# Mutating a nanobody against a UPF0102 protein

The target is the UPF0102 protein ENQ61_04885 from Chloroflexota, or possibly one domain of it.

Target sequence: MANTKSTKHTPNKHHTGQRGETAAAAYLQANGYTIVGMNWRCKVGEIDIIARAADGLYVFVEVRTRESIDTAFESVTPHKREKMIRAAYAYADIHPDADENWRIDVIAVVLTLDQPIIQHVQDALDW

Starting nanobody sequence: QVQLVESGGGLVQPGRSLRLSCAASGYIDDNAVFAWYRQAPGKQRELVASILPDGSAYYADSVKGRFTISRDNGKNTVYLQMNSLKPEDTAVYYCNVPDGDYWGQGTQVTVSS

Co-folded model of the target and the binder:
Amino acid sequence: MANTKSTKHTPNKHHTGQRGETAAAAYLQANGYTIVGMNWRCKVGEIDIIARAADGLYVFVEVRTRESIDTAFESVTPHKREKMIRAAYAYADIHPDADENWRIDVIAVVLTLDQPIIQHVQDALDW
Amino acid sequence: QVQLVESGGGLVQPGRSLRLSCAASGYIDDNAVFAWYRQAPGKQRELVASILPDGSAYYADSVKGRFTISRDNGKNTVYLQMNSLKPEDTAVYYCNVPDGDYWGQGTQVTVSS
Repeated sequence: MANTKSTKHTPNKHHTGQRGETAAAAYLQANGYTIVGMNWRCKVGEIDIIARAADGLYVFVEVRTRESIDTAFESVTPHKREKMIRAAYAYADIHPDADENWRIDVIAVVLTLDQPIIQHVQDALDW
Repeated sequence: QVQLVESGGGLVQPGRSLRLSCAASGYIDDNAVFAWYRQAPGKQRELVASILPDGSAYYADSVKGRFTISRDNGKNTVYLQMNSLKPEDTAVYYCNVPDGDYWGQGTQVTVSS
């Protein structure tokens, strides 16, 4: 047994968030989206999942992993919303296919022992 | 610029195994996703499996439990282990990096008596 105590402070948030993002990616792929990249970072922000819809639209996904669906759908703060938009523009600046061809979605994930509970809100900037 | 080269295809009897390899050359972002697609004659190309940067994998229902996608962190190489092959697995298999829409030329897999 490699570790008897440190799991309580290290794996909870990182592992839960990673498992939520993986669950969201699996959901997207099962629903016809192509996953382009995970955890894309730039100077002004980050994008949890970059996907493309079947019609070619880029879909930048914010993943919210929570203990219940109610808390996962709480409004995105104005600050977080602004960072998501800035990251989207930064991505589009270096990927011409995404220029003026994207939307931002939110996927809420509640991890369970069996299958995760997924709620997908498309075009979440109007929120 | 990325180039993808598949290998490992061939003719095998039902129930046998094959292992496909995809060697990537050029720069690939650490956060890139790799995928295997296949296309049978007269059919649309379909996703078979994908592998995320953290090593987690997605599989189409038709291959789940029989196929395993994996990647070699040091060599920009992705594998598809195909066990318990069936005639309906017959197709050209393509390696894909979705970021940048890169595709290999494909390798033929034929499962036949």

Residues are numbered sequentially along each chain, without an antibody numbering scheme. All structures and outcomes here are computed from models rather than measured.

The site combines a target helix, carrying Thr22 and Gln29, with a strand running from Thr34 to Met38. The nanobody's CDR2 spans both. Its Ser50 and Asp54 hydrogen-bond to target Gln29 and Thr22 respectively, Tyr58 lies against Gln29 and Ala30, Leu52 touches Thr22 and Met38, and Pro53 also meets Met38. In CDR1, Asn31 contacts target Met38 and hydrogen-bonds to the backbone of Asn39, while Val33 rests on Ile35. From CDR3, Pro98 meets target Thr34 and Asp99 meets Val36.

Each variant carries mutations in the nanobody and is compared with the incumbent, the best design so far, on which it is built.

## Asp29Ser/Pro53Ser

With Asp29Ser/Pro53Ser, computed binding goes down. Nanobody position 29 has no lasting contact with the target as either residue. Ser53, however, gives up the proline's contact with target Met38, and neighbouring Leu52 loses touch with Thr22. These losses suggest a loosened CDR2, though this pair alone cannot assign the blame. The starting design remains the incumbent.

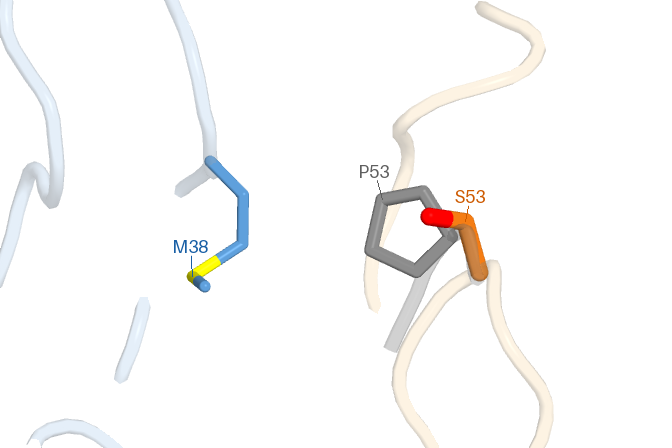
Pro53Ser beside target Met38, with the old side chain in gray, the new one in orange and target residues in blue. These views use one predicted model apiece and draw its polar contacts as dashes; the discussion ignores those that don't recur across predictions.

## Pro98Asp

Pro98Asp sends computed binding sharply down, and the model no longer places the nanobody with confidence. The proline ring had rested against target Thr34. Aspartate frees a constrained backbone and brings a charge toward a largely nonpolar stretch of strand, either of which could be costly. The incumbent stays.

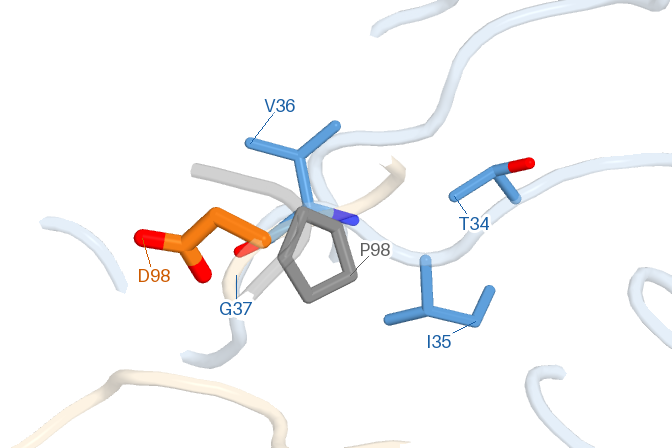
Pro98Asp overlaid on the incumbent's pose, near target Thr34, Ile35, Val36 and Gly37.

## Pro53Ser

On its own, Pro53Ser brings computed binding far down and leaves no reliable pose, so it is dropped. Proline offers target Met38 a compact nonpolar surface and stiffens the loop, while serine does neither. The contacts do not explain why the same mutation fares less badly alongside Asp29Ser.

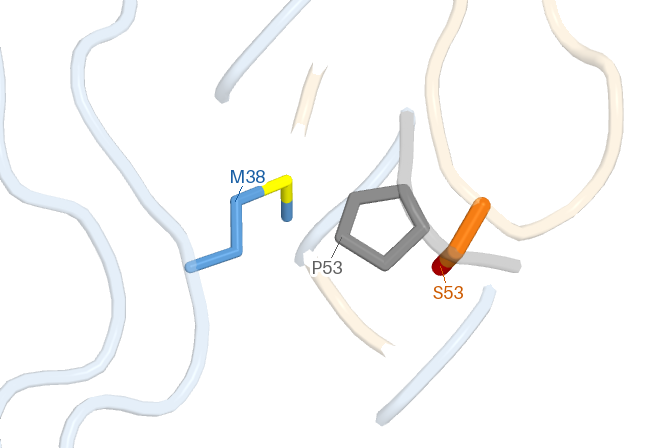
The single mutation Pro53Ser next to target Met38.

## Asp54Leu/Asp99Gly

Computed binding goes steeply down with Asp54Leu/Asp99Gly, and the docking becomes uncertain. Leucine cannot reproduce the side-chain hydrogen bond from Asp54 to target Thr22, and glycine has no side chain to lay against Val36. Either loss may matter. Neither mutation is kept.

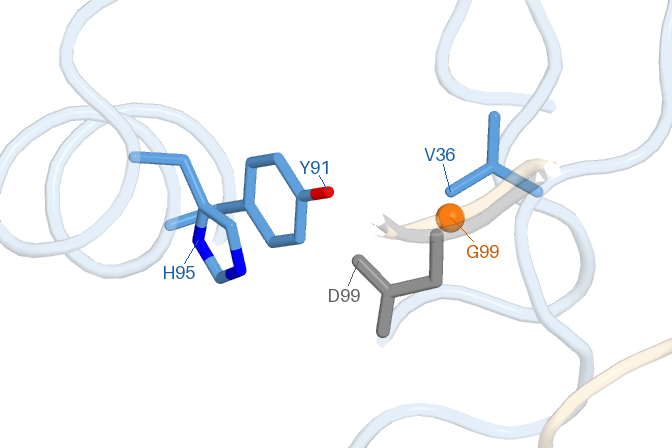
Asp99Gly superimposed on the incumbent's pose, with target Val36, Tyr91 and His95.

## Ser50Arg/Tyr58Gly

Ser50Arg/Tyr58Gly also takes computed binding a long way down, with no dependable placement. Both original residues contact target Gln29, serine through a hydrogen bond and tyrosine through packing that extends to Ala30. A long, charged arginine may crowd the helix, while glycine would leave it uncovered. The incumbent is unchanged.

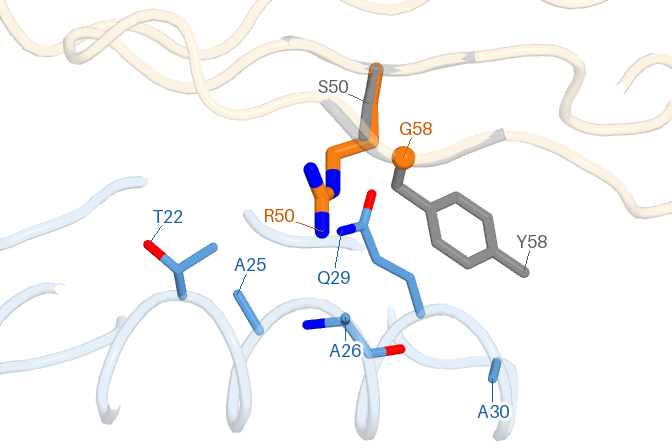
Ser50Arg/Tyr58Gly laid onto the incumbent's pose, facing target Thr22, Ala25, Ala26, Gln29 and Ala30.

## Asn31Asp/Tyr58Phe

For Asn31Asp/Tyr58Phe, computed binding goes down heavily and no clear pose emerges. Aspartate adds a charge and removes the amide that may have bonded to the backbone of target Asn39. Phenylalanine keeps the ring that lay against Gln29 and Ala30, losing only a hydroxyl. Even mutations that preserve shape can thus be costly, although their separate effects are unknown. Both are discarded.

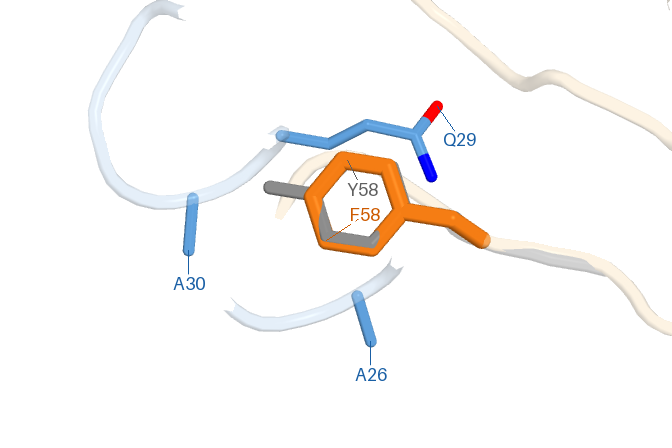
Tyr58Phe shown on the incumbent's pose, beside target Ala26, Gln29 and Ala30.

## Asp54His/Pro98Trp

The Asp54His/Pro98Trp variant shows a large drop in computed binding and cannot be positioned reliably. Histidine changes the geometry of the group bonded to target Thr22, and tryptophan puts a bulky double ring where proline met Thr34. Crowding is plausible, but neither mutation is isolated. The incumbent holds.

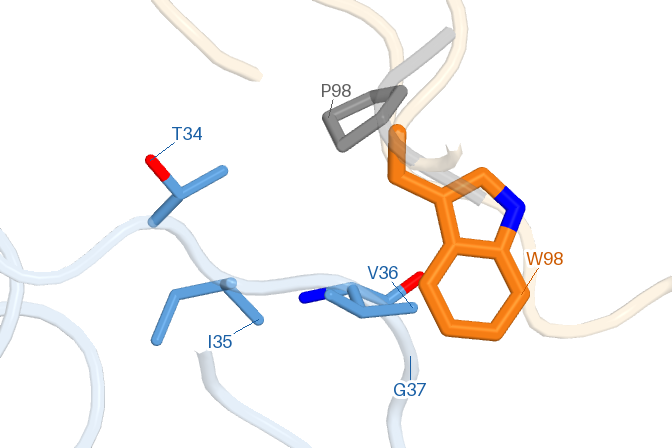
Pro98Trp overlaid on the incumbent's pose, along target Thr34 to Gly37.

## Pro98Leu

With Pro98Leu, computed binding again goes far down, and the pose is unresolved. Leucine is nonpolar, so charge alone cannot account for the results at this position. Charged, aromatic and aliphatic replacements have all fared poorly, suggesting that proline's compact fit against target Thr34, or its restraint of CDR3, is what counts. Pro98 stays.

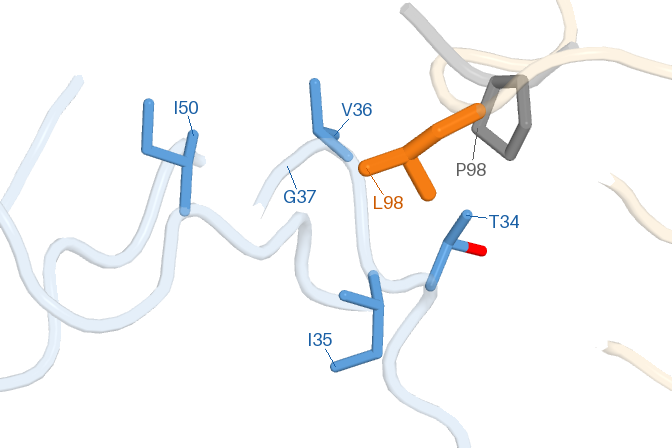
Pro98Leu placed on the incumbent's pose, with target Thr34 to Gly37 and Ile50.

## Asn31Tyr

Asn31Tyr makes computed binding go up. Asparagine had touched target Met38 and bonded to the Asn39 backbone. Tyrosine instead lies against Gly37 and Trp40 and hydrogen-bonds to His95, while its backbone bonds to that of Met38. Nanobody Val33 also gains packing and a backbone hydrogen bond with target Val36.

CDR1 now pairs with the target strand much as neighbouring strands pair in a sheet. That pairing and the ring's wider reach probably outweigh the accompanying loss of the bond between nanobody Asp54 and target Thr22. This variant becomes the incumbent.

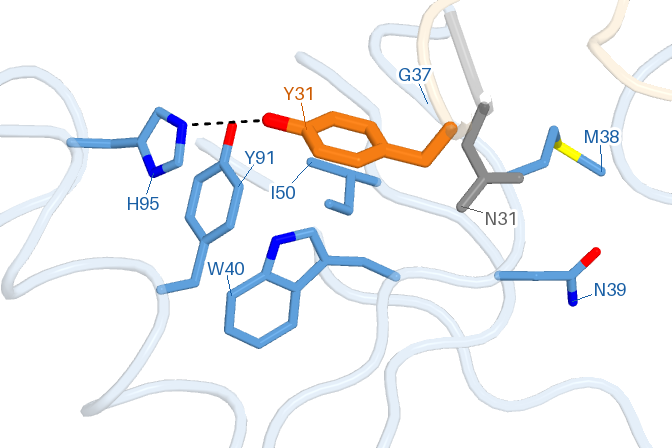
Asn31Tyr among target Gly37, Met38, Asn39, Trp40, Tyr91 and His95.

## Ser56Val/Asp99Asn

Adding Ser56Val/Asp99Asn drives computed binding sharply down and makes the placement doubtful. Ser56 only grazes target Thr22, and valine replaces its hydroxyl with a branched, nonpolar group. Asparagine keeps the size of Asp99 beside target Val36 but removes its charge. The old contacts do not single out a cause, and the Asn31Tyr design remains the incumbent.

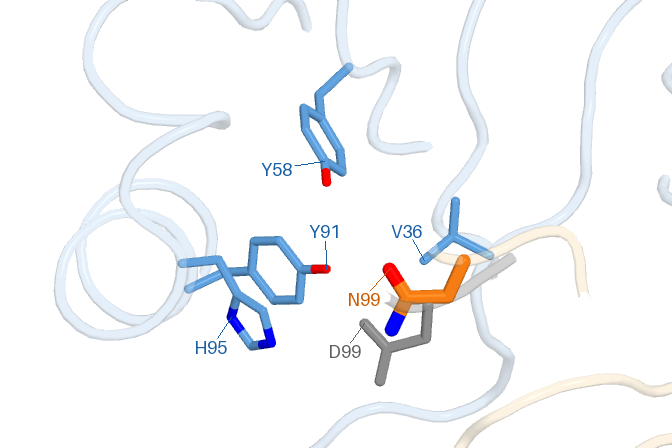
Asp99Asn with the target's Val36, Tyr58, Tyr91 and His95.

## Val33Phe

Computed binding goes far down with Val33Phe, for which the model finds no convincing pose. Valine fits against target Ile35 and Val36 and shares a backbone hydrogen bond with the latter. A phenyl ring is probably too large for so close an approach and may push the chains apart. Val33 is retained.

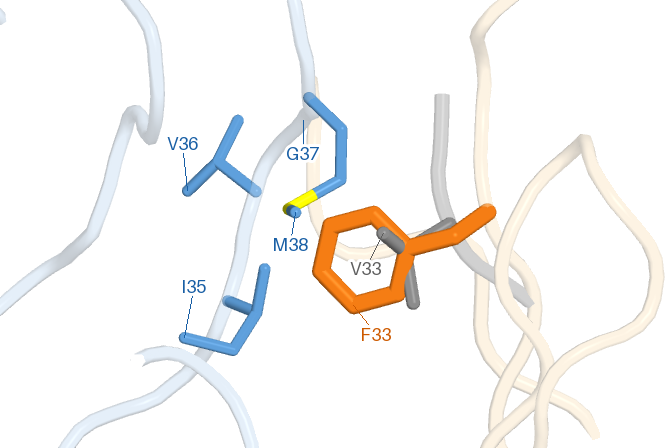
Val33Phe superimposed on the incumbent's pose, against target Ile35, Val36, Gly37 and Met38.

## Pro53Tyr

Pro53Tyr produces a steep fall in computed binding and no trustworthy docking. Aromatic rings often pack well with methionine, yet tyrosine does not substitute for proline at target Met38. Since small serine also fares poorly, the position seems to need proline's particular shape or backbone constraint. The incumbent stays.

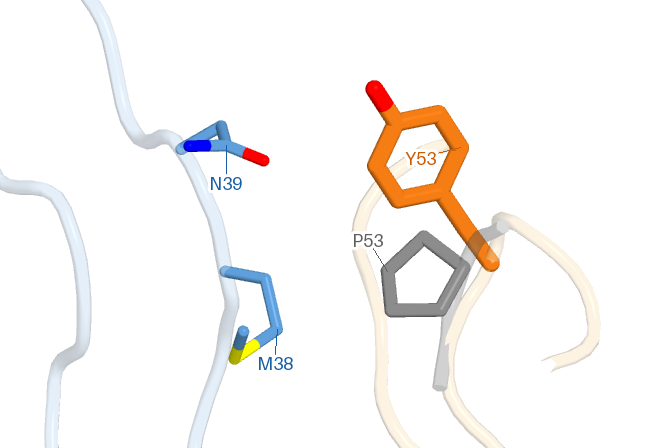
Pro53Tyr laid onto the incumbent's pose, near target Met38 and Asn39.

## Ser56Leu

With Ser56Leu alone, computed binding goes down by a wide margin and the pose becomes uncertain. Serine's faint contact with target Thr22 hardly explains so large an effect. Together with the Val56 variant, the result suggests that this turn of CDR2 prefers a small polar residue. The mutation is set aside.

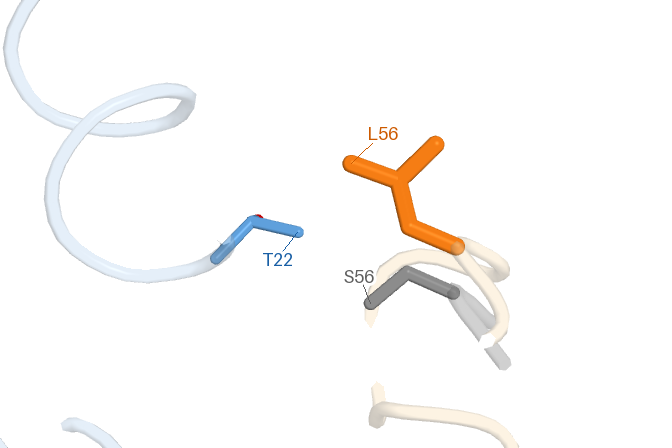
Ser56Leu beside target Thr22.

## Tyr31Ser/Tyr58Ile

Tyr31Ser/Tyr58Ile sends computed binding sharply up. Ser31 keeps the backbone hydrogen bond to target Met38 and the contact with Trp40, but gives up Gly37 and His95. Nanobody Val33 also loses its backbone bond to target Val36. On the helix, Tyr58 had been covering target Ala26, Gln29 and Ala30, whereas Ile58 covers Ala25, Ala26 and Gln29.

Alanines leave a shallow nonpolar surface that a compact, branched side chain may fit more snugly than a flat ring. This is an inference, since the two mutations arrive together. Both are carried forward in the new incumbent.

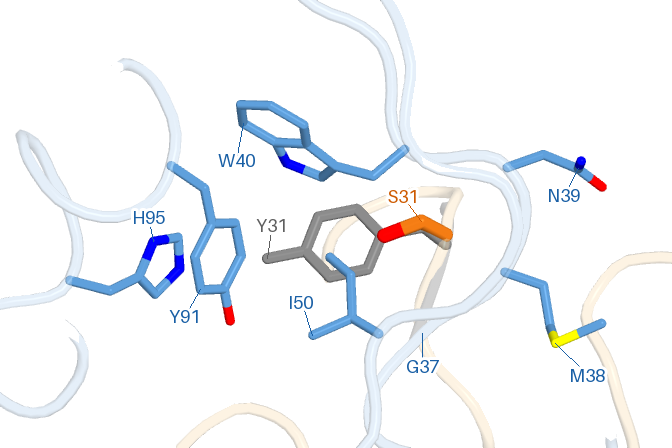
Tyr31Ser with target Gly37, Met38, Asn39, Trp40, Tyr91 and His95.

## Ser31Ile/Ile58Arg

Under Ser31Ile/Ile58Arg, computed binding goes steeply down and no secure placement remains. Arginine brings a charge to the target's Ala25 and Ala26 patch. Isoleucine branches close to the backbone, which might hinder the bond to target Met38 or the fit against Trp40. Either could be responsible, and the incumbent keeps Ser31 and Ile58.

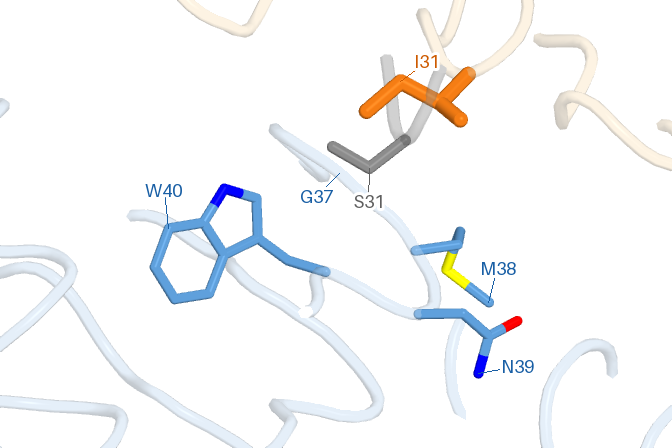
Ser31Ile overlaid on the incumbent's pose, along target Gly37 to Trp40.

## Ser31Tyr/Asp99Val

Ser31Tyr/Asp99Val leaves computed binding about level. Tyr31 keeps serine's contacts with target Met38 and Trp40, adds packing with Gly37, Ile50 and Tyr91, and hydrogen-bonds to His95. Val99 touches target Val36 as aspartate did. Nanobody Pro98 now reaches Val36 too, and Val33 regains its backbone bond there.

More contacts therefore need not mean stronger predicted binding. The result hints that Ile58 supplied much of the earlier gain, although opposing effects of Tyr31 and Val99 cannot be excluded. The incumbent stands.

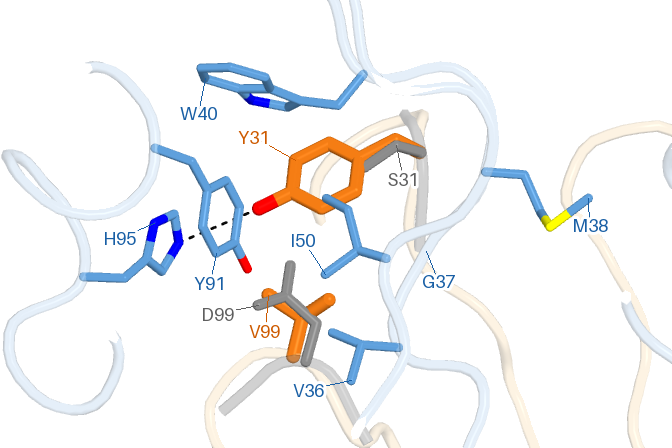
Ser31Tyr/Asp99Val with target Val36, Gly37, Met38, Trp40, Ile50, Tyr91 and His95.

## The resulting design

The best design overall carries Asn31Ser/Tyr58Ile relative to the start. Its computed binding is far higher, and its interface is modelled with confidence.

Final nanobody sequence: QVQLVESGGGLVQPGRSLRLSCAASGYIDDSAVFAWYRQAPGKQRELVASILPDGSAIYADSVKGRFTISRDNGKNTVYLQMNSLKPEDTAVYYCNVPDGDYWGQGTQVTVSS

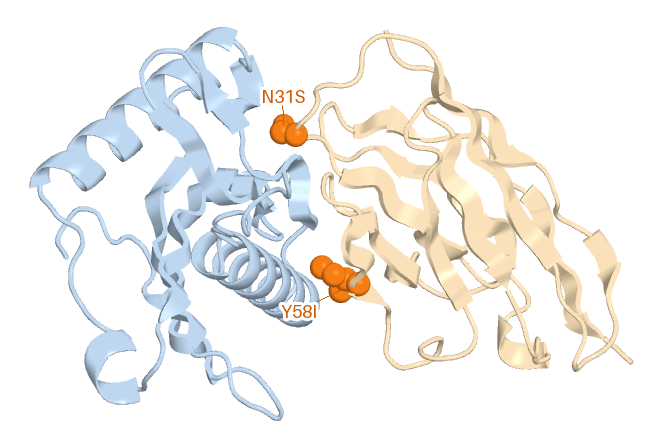
The whole final complex, with the target in pale blue, the nanobody in pale orange and the Asn31Ser/Tyr58Ile side chains as orange spheres.

## What this target wants from a binder

The predictions favor a close fit to both the helix and the strand. On the helix, the best design lays a branched, nonpolar Ile58 over target Ala25, Ala26 and Gln29. Small polar side chains supply the hydrogen bonds, from Ser50 to target Gln29 and from Ser56 to Thr22. Framework Leu47 adds packing against Gln29, and Leu52 bridges target Thr22 and Met38.

Along the strand, the favored designs bond the backbone of nanobody position 31 to target Met38 and touch Trp40, which serine and tyrosine both achieve. Position 33 suits a compact valine against target Ile35 and Gly37. Proline is preferred at 53, against Met38, and at 98, against Thr34. Position 99 meets target Val36 with aspartate, or with valine in the company of Tyr31.

The models argue most clearly against replacing either proline, putting an aromatic ring at 33, or placing a large nonpolar residue at 56. Arginine at 50 or 58 and glycine at 58 or 99 are also disfavored, though only on the evidence of paired mutations.